Designing a minibinder against a Caballeronia DUF7079 family protein

A tyrosine flanked by hydrophobic helix residues marks this site on the target, a DUF7079 family protein from Caballeronia. The binder is a 68-residue miniprotein with three helices.

Target sequence: MGSPIKDEDREILWEYLSEFFTSFPVELLTKGLQIAARYPLGEVEELFFDEIAPACSFNLTITTPALEEGFDREWIIEKIRQGMTYKKKSRPSLAIRRLYYRCIAGGVWKEVESAIRRQRQANEES

Starting binder: DLFDRFRRLLFRFLGALGRFGEDSRERFEEFLAILEEFFPDVSDDDLREFARDVFDDYEDAYRERYGR

A model of the two together, with the target as the first chain:
Amino acid sequence: MGSPIKDEDREILWEYLSEFFTSFPVELLTKGLQIAARYPLGEVEELFFDEIAPACSFNLTITTPALEEGFDREWIIEKIRQGMTYKKKSRPSLAIRRLYYRCIAGGVWKEVESAIRRQRQANEES
Amino acid sequence: DLFDRFRRLLFRFLGALGRFGEDSRERFEEFLAILEEFFPDVSDDDLREFARDVFDDYEDAYRERYGR
Repeated sequence: MGSPIKDEDREILWEYLSEFFTSFPVELLTKGLQIAARYPLGEVEELFFDEIAPACSFNLTITTPALEEGFDREWIIEKIRQGMTYKKKSRPSLAIRRLYYRCIAGGVWKEVESAIRRQRQANEES
Repeated sequence: DLFDRFRRLLFRFLGALGRFGEDSRERFEEFLAILEEFFPDVSDDDLREFARDVFDDYEDAYRERYGR
């Protein structure tokens, strides 16, 4: 098995890290951040840009109102699953997709990365 | 740097997209032109495939967001 992120953790990461695309309070995302803190940042980053951002980035470019209640859990998980079928696209389309979402969601990733690092620091102090 | 220029053009385009309403054909060709500039070795069919996916996703997301 070459994948370091377990399937059960993957869906939790989808649920909790997708909320960084909304106005949902970060202090309520601790469960997802605790799981993310257990994985190498590069692997979480890859999951974020390949799987989460494509389903959620529309919320960055459509102006107000912000989703203060966050995404519906079942809805966002299904949206991410639907996006996984885009792996059937041609190789050039996949390369464009990856660059596109890094451009769109790079700022959100910076927030996610900072939150994960704070969680790691909190874990070490406890 | 080429990546930063791509990002700025892309954000300017996407930031304007929701404000233009129903005239999506002109915006689609503008988005495609941005993609052609930064992916000159990619076939027109592949770029159009990706561009259509993005626009379809945007139209769906716009309706879902305003219908929630």

That tyrosine is target Tyr100. Mutations always refer to the binder, and each mutant is made from and compared with the working design, the best so far. Every structure and effect on binding here is computed rather than measured.

Problem: What does p.Tyr58Leu do in helix 3?

Solution: Predicted binding is about the same, so the starting design stays. Tyr58 touches and hydrogen-bonds to target Thr61, whereas leucine rests against target Phe58 and Ile62. Hydrophobic contact may compensate for the lost bond.

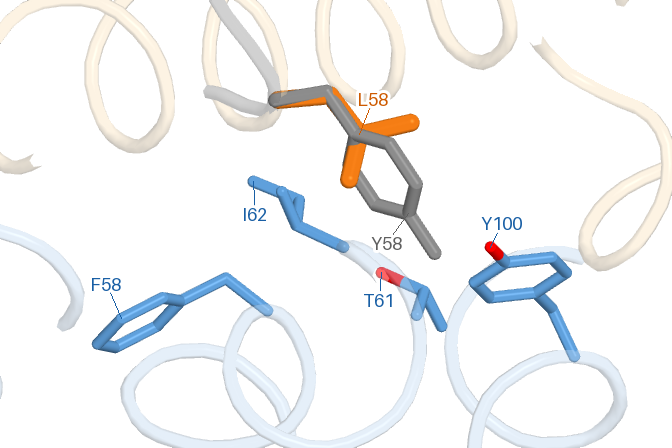
The p.Tyr58Leu site, with the old side chain gray, the new one orange, and target Phe58, Thr61, Ile62 and Tyr100 blue. Throughout, dashed lines are the polar contacts of just the one model drawn; the text follows the consensus of the predictions, so the two can differ.

Problem: What follows from p.Phe11Gly and p.Leu14Trp in helix 1, with p.Phe50Asp and p.Val54Trp in helix 3?

Solution: The modelled interaction gets far weaker, and the mutant, which cannot be placed reliably, is dropped. The original residues together cover target Thr61, Ile96, Arg97, Tyr100 and Ile104. Lost phenyl rings, a buried charge or crowding by tryptophan could each be responsible.

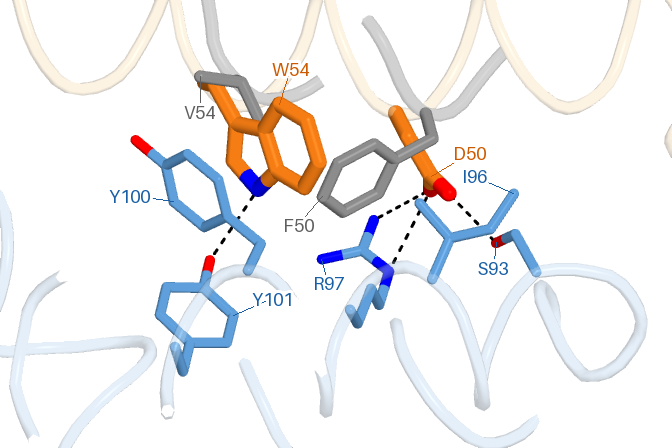
Mutations p.Phe50Asp and p.Val54Trp beside target Ile96, Arg97 and Tyr100.

Problem: How do p.Phe6Met and p.Leu10Phe fare in helix 1?

Solution: The calculation shows no real preference, and neither is kept. Methionine preserves the contact with target Cys103, while Phe10 retains target Tyr100 but loses Ile104. Binder Tyr66 picks up target Phe58 and Leu67, perhaps balancing that loss.

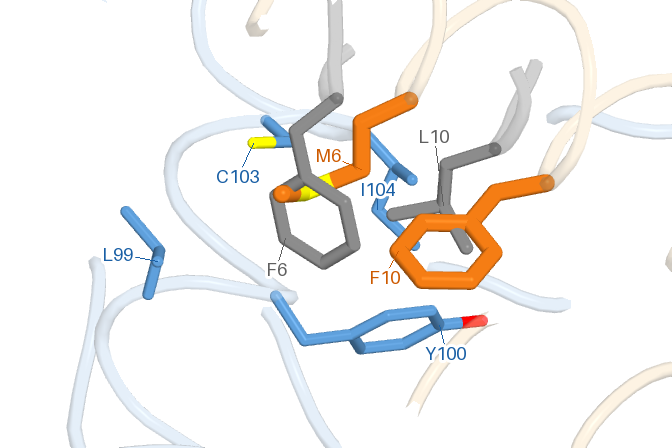
Mutations p.Phe6Met and p.Leu10Phe with target Tyr100, Cys103 and Ile104.

Problem: What happens when p.Arg7Gln in helix 1 accompanies p.Tyr58Leu?

Solution: The pair is predicted to strengthen binding and enters the working design. Gln7 lies against target Cys103 as arginine does, but its amide adds a hydrogen bond to that residue's backbone. Leu58 trades target Thr61 for Phe58. Since leucine alone is neutral, glutamine probably supplies the gain, though it may need its partner.

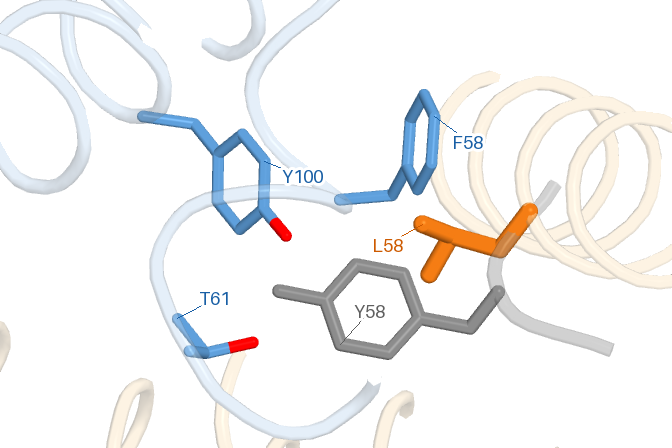
Mutation p.Tyr58Leu among target Phe58, Thr61 and Tyr100.

Problem: What is the effect of p.Phe3Trp in helix 1?

Solution: It is disfavored by the calculation, so Phe3 stays. Both rings contact target Leu99 and Cys103, and the contacts therefore do not explain the difference. The larger indole may fit less comfortably.

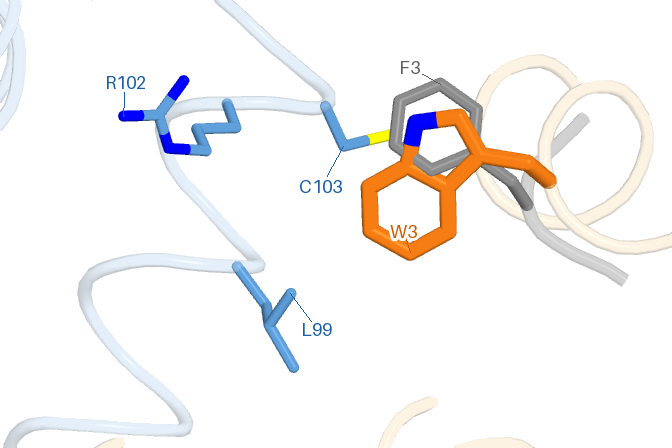
Mutation p.Phe3Trp beside target Leu99, Arg102 and Cys103.

Problem: How does the design respond to p.Val54Ser in helix 3?

Solution: Predicted binding weakens sharply, and valine is retained. Val54 sits against target Tyr100, while the serine mutant has no dependable bound arrangement. A small polar side chain probably cannot replace valine's hydrophobic surface against the ring.

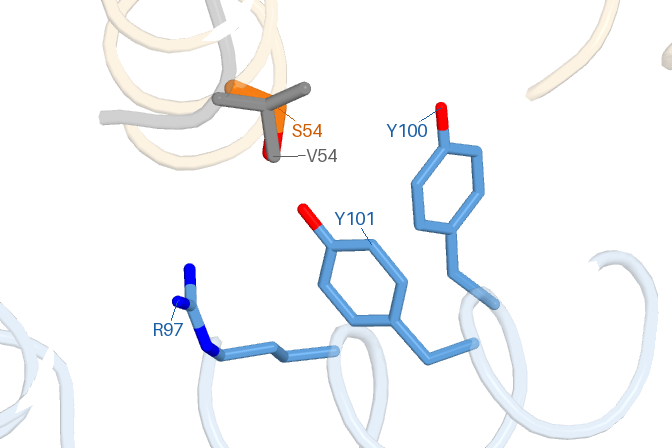
Mutation p.Val54Ser near target Arg97, Tyr100 and Tyr101.

Problem: What comes of p.Glu64Asp, late in helix 3?

Solution: The modelled interaction hardly changes, and the mutant is set aside. Glu64 touches and hydrogen-bonds to target Trp75, which the shorter aspartate only grazes. That bond appears to contribute little here.

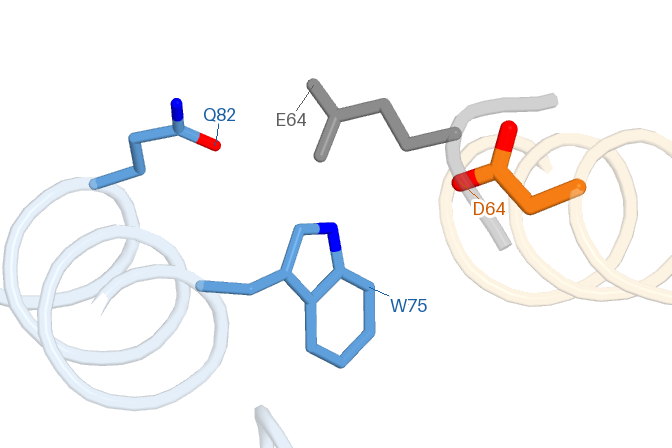
Mutation p.Glu64Asp with target Trp75 and Gln82.

Problem: What results from p.Leu14Ala, the loop mutation p.Leu17Phe, and p.Asp46Glu and p.Glu49Leu in helix 3?

Solution: The set is predicted to weaken binding and is discarded. Position 14 moves from target Thr61 to Ile62, and position 17 loses its faint touch on Ile62. Positions 46 and 49 give up hydrogen bonds to target Ser90, with Glu46 still against target Pro92 and Leu49 leaving target Lys89. The binder also shifts, separating its Phe11 from target Ile104 and breaking its Asp53 salt bridge to Lys89. No single mutation can be blamed.

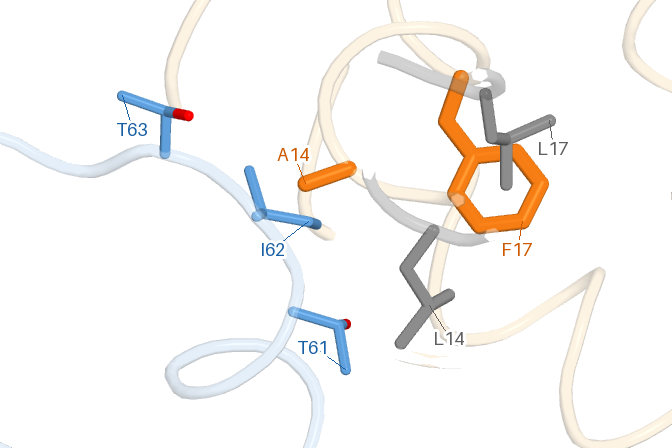
Mutations p.Leu14Ala and p.Leu17Phe near target Thr61, Ile62 and Thr63.

Problem: How does helix 3 fare with p.Asp46Tyr, p.Tyr62Asn, p.Glu64Asp and p.Tyr66Gln?

Solution: Predicted binding stays level, leaving the working design unchanged. Tyr46 lies against target Ser90 and Pro92 without aspartate's hydrogen bond, and Asp64 likewise meets target Trp75 without one. Asn62 only brushes target Ile62, and Gln66 lets go of target Thr63. The new packing, including binder Phe50 against target Tyr101, may offset these losses.

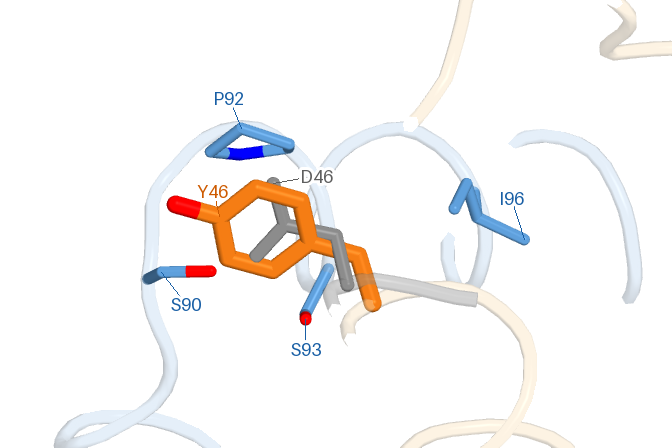
Mutation p.Asp46Tyr beside target Ser90, Pro92, Ser93 and Ile96.

Problem: What does p.Leu14Val do in helix 1?

Solution: The modelled interaction gets weaker, so leucine stays. Either side chain touches target Thr61, and binder Val42 even gains target Pro92, so the contacts offer no clear cause. Valine's shorter reach may fill the space less well.

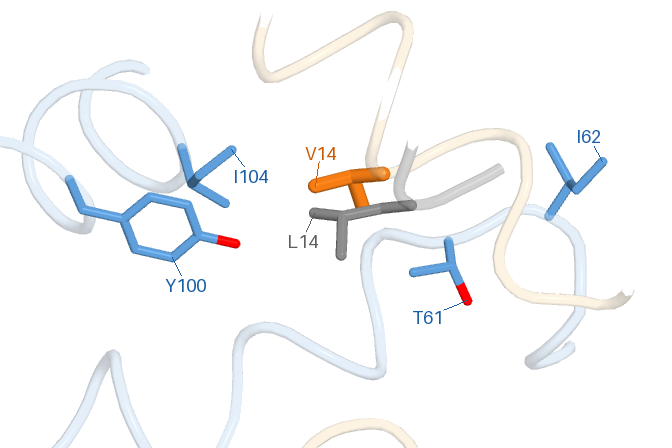
Mutation p.Leu14Val among target Thr61, Ile62, Tyr100 and Ile104.

Problem: What does p.Leu14His do at the same position?

Solution: It is neither favored nor disfavored by the calculation and is not adopted. Histidine keeps target Thr61 and adds a hydrogen bond to Tyr100. Farther away, binder Arg65 gains target Thr64 and a bond to the Pro65 backbone, while binder Glu64 loses its bond to target Trp75. The changes may cancel.

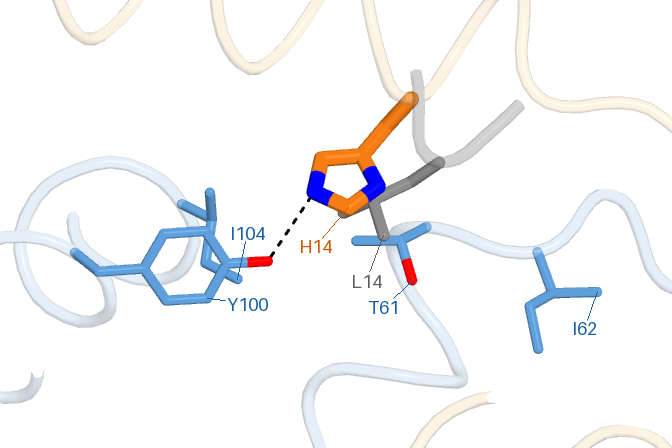
Mutation p.Leu14His with target Thr61, Ile62, Tyr100 and Ile104.

Problem: What happens when the loop mutation p.Phe39Ile joins p.Val54Ala?

Solution: The pair is predicted to weaken binding greatly and is rejected. Phe39 normally covers target Ile96 and Leu99, and Val54 meets target Tyr100, but the mutant yields no trustworthy complex. Too little hydrophobic bulk at position 54 would agree with the serine result, although losing the Phe39 ring could also matter.

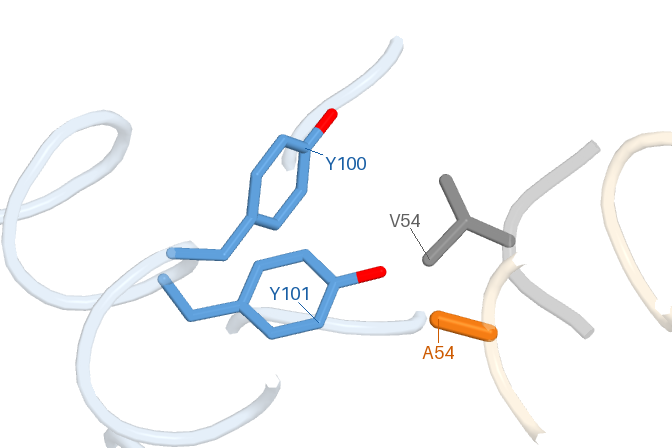
Mutation p.Val54Ala beside target Tyr100 and Tyr101.

Problem: How do p.Gln7Glu and p.Phe39Tyr fare together?

Solution: The calculation strongly disfavors them, and neither is carried forward. The binder's placement becomes uncertain. Charged glutamate cannot donate a hydrogen bond, as Gln7 may do to the backbone of target Cys103, and tyrosine brings a hydroxyl toward the hydrophobic target Ile96 and Leu99. Either could account for the result.

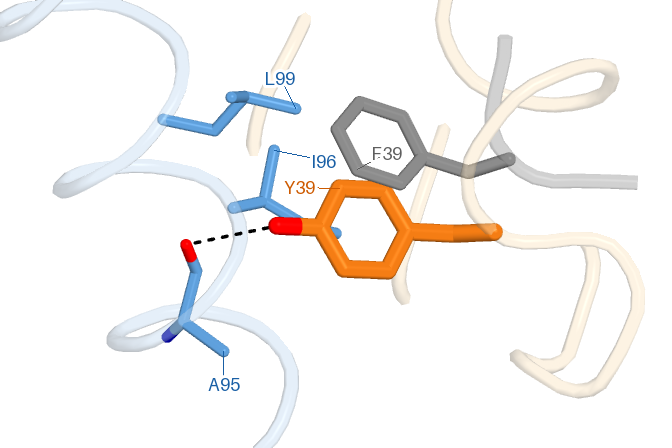
Mutation p.Phe39Tyr near target Ala95, Ile96 and Leu99.

Problem: What is the effect of p.Leu14Tyr?

Solution: The modelled interaction gets stronger, making this the working design. Tyrosine keeps leucine's contact with target Thr61, extends to Ile62 and Ile104, and hydrogen-bonds to Tyr100. Binder Phe20 also gains target Ile62. Because histidine bonds to Tyr100 without a net benefit and the smaller valine is disfavored, broader packing probably matters alongside the bond.

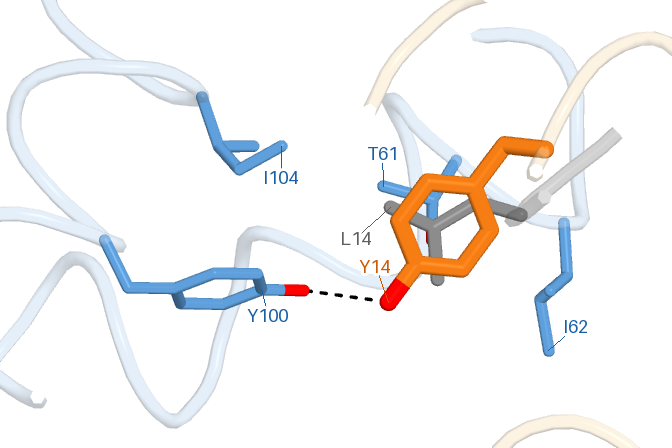
Mutation p.Leu14Tyr among target Thr61, Ile62, Tyr100 and Ile104.

Problem: What follows from p.Glu29Gln in helix 2 and p.Asp57Thr in helix 3?

Solution: The calculation favors the pair, and both join the working design. Position 29 makes no lasting target contact in either form. Asp57 skims target Pro54 and Lys79, threonine skims only Pro54, and binder Asp60 gains a salt bridge to Lys79. Removing a neighboring negative charge may encourage that pairing, but neither mutation is tested alone.

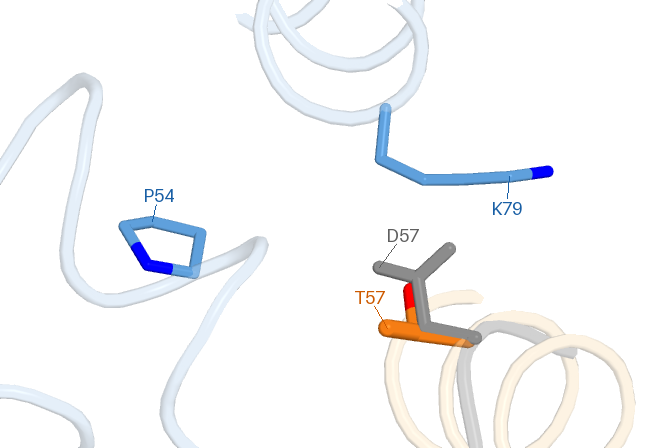
Mutation p.Asp57Thr with target Pro54 and Lys79.

Problem: What do p.Phe11Ala in helix 1 and p.Tyr66Lys in helix 3 do together?

Solution: They are predicted to weaken binding, so both aromatic residues stay. Phe11 rests on target Ile104 and Tyr66 on target Thr63, whereas neither replacement holds a consistent contact. Lost packing at either site is a plausible cause.

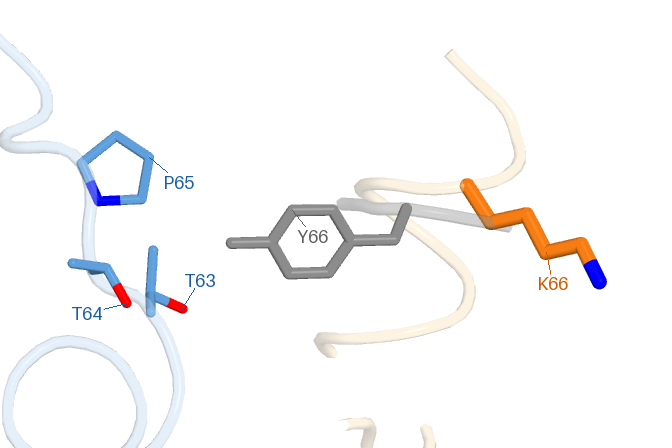
Mutation p.Tyr66Lys beside target Thr63, Thr64 and Pro65.

Problem: What results from p.Phe38Val in helix 2 with p.Leu47Lys, p.Glu64Asp and p.Arg65Asn in helix 3?

Solution: The modelled interaction strengthens, and all are kept. Position 38 still has no regular target contact, and position 47 still only grazes target Ile96. Asp64 stays against target Trp75, adding a hydrogen bond to it and a salt bridge to Lys79, which binder Asp60 gives up. Asn65 exchanges target Thr63 and Leu67 for Phe58. Elsewhere, binder Leu2 meets target Leu99, binder Tyr14 settles against target Tyr100, and binder Tyr66 bonds to the backbone of target Pro65. Since p.Glu64Asp alone is neutral in an earlier design, the gain may depend on context and cannot be assigned to one mutation.

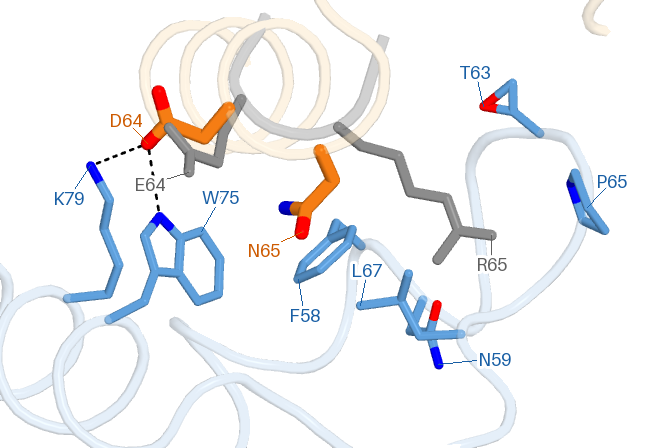
Mutations p.Glu64Asp and p.Arg65Asn near target Phe58, Thr63, Leu67, Trp75 and Lys79.

This last mutant is the best design overall, with a confidently modelled interface and far stronger predicted binding than the start. It carries p.Arg7Gln, p.Leu14Tyr, p.Glu29Gln, p.Phe38Val, p.Leu47Lys, p.Asp57Thr, p.Tyr58Leu, p.Glu64Asp and p.Arg65Asn.

Final binder: DLFDRFQRLLFRFYGALGRFGEDSRERFQEFLAILEEVFPDVSDDDKREFARDVFDTLEDAYRDNYGR

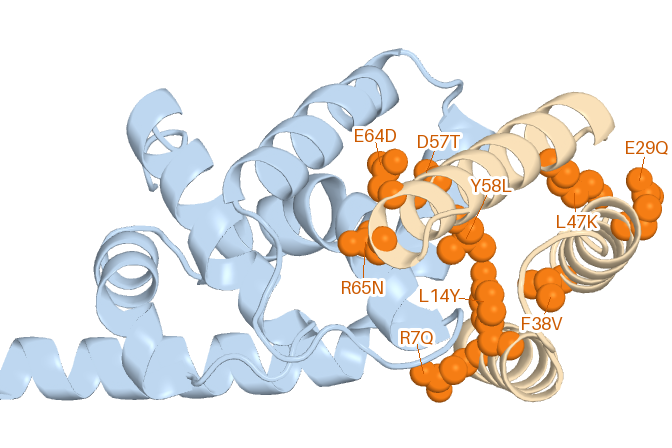
The whole final complex, with the target pale blue, the binder pale orange and side chains that differ from the start as orange spheres.

The predictions favor a binder that surrounds target Tyr100 and its neighbors Ile96, Leu99, Cys103 and Ile104 with well-fitted hydrophobic side chains. Binder Phe3, Phe6, Leu10, Phe31, Phe39, Phe50 and Val54 provide that surface. They also favor hydrogen bonds that come with packing: a tyrosine at binder position 14 reaching target Tyr100, and probably a neutral amide at position 7 facing the backbone of target Cys103.

Around this core, the favored design sets its Leu58, Ala61 and Tyr62 against the patch formed by target Phe58 and Ile62. Its acidic Asp46, Asp53 and Asp64 pair with target Ser90, Lys89 and Lys79 respectively, although several outer positions tolerate change. The calculations argue most clearly against a small polar residue at binder position 54, and also against tryptophan at 3 and valine at 14. With less certainty, because the mutations come in groups, they discourage adding negative charge at 7 or 50 and replacing the phenylalanines at 11 and 39.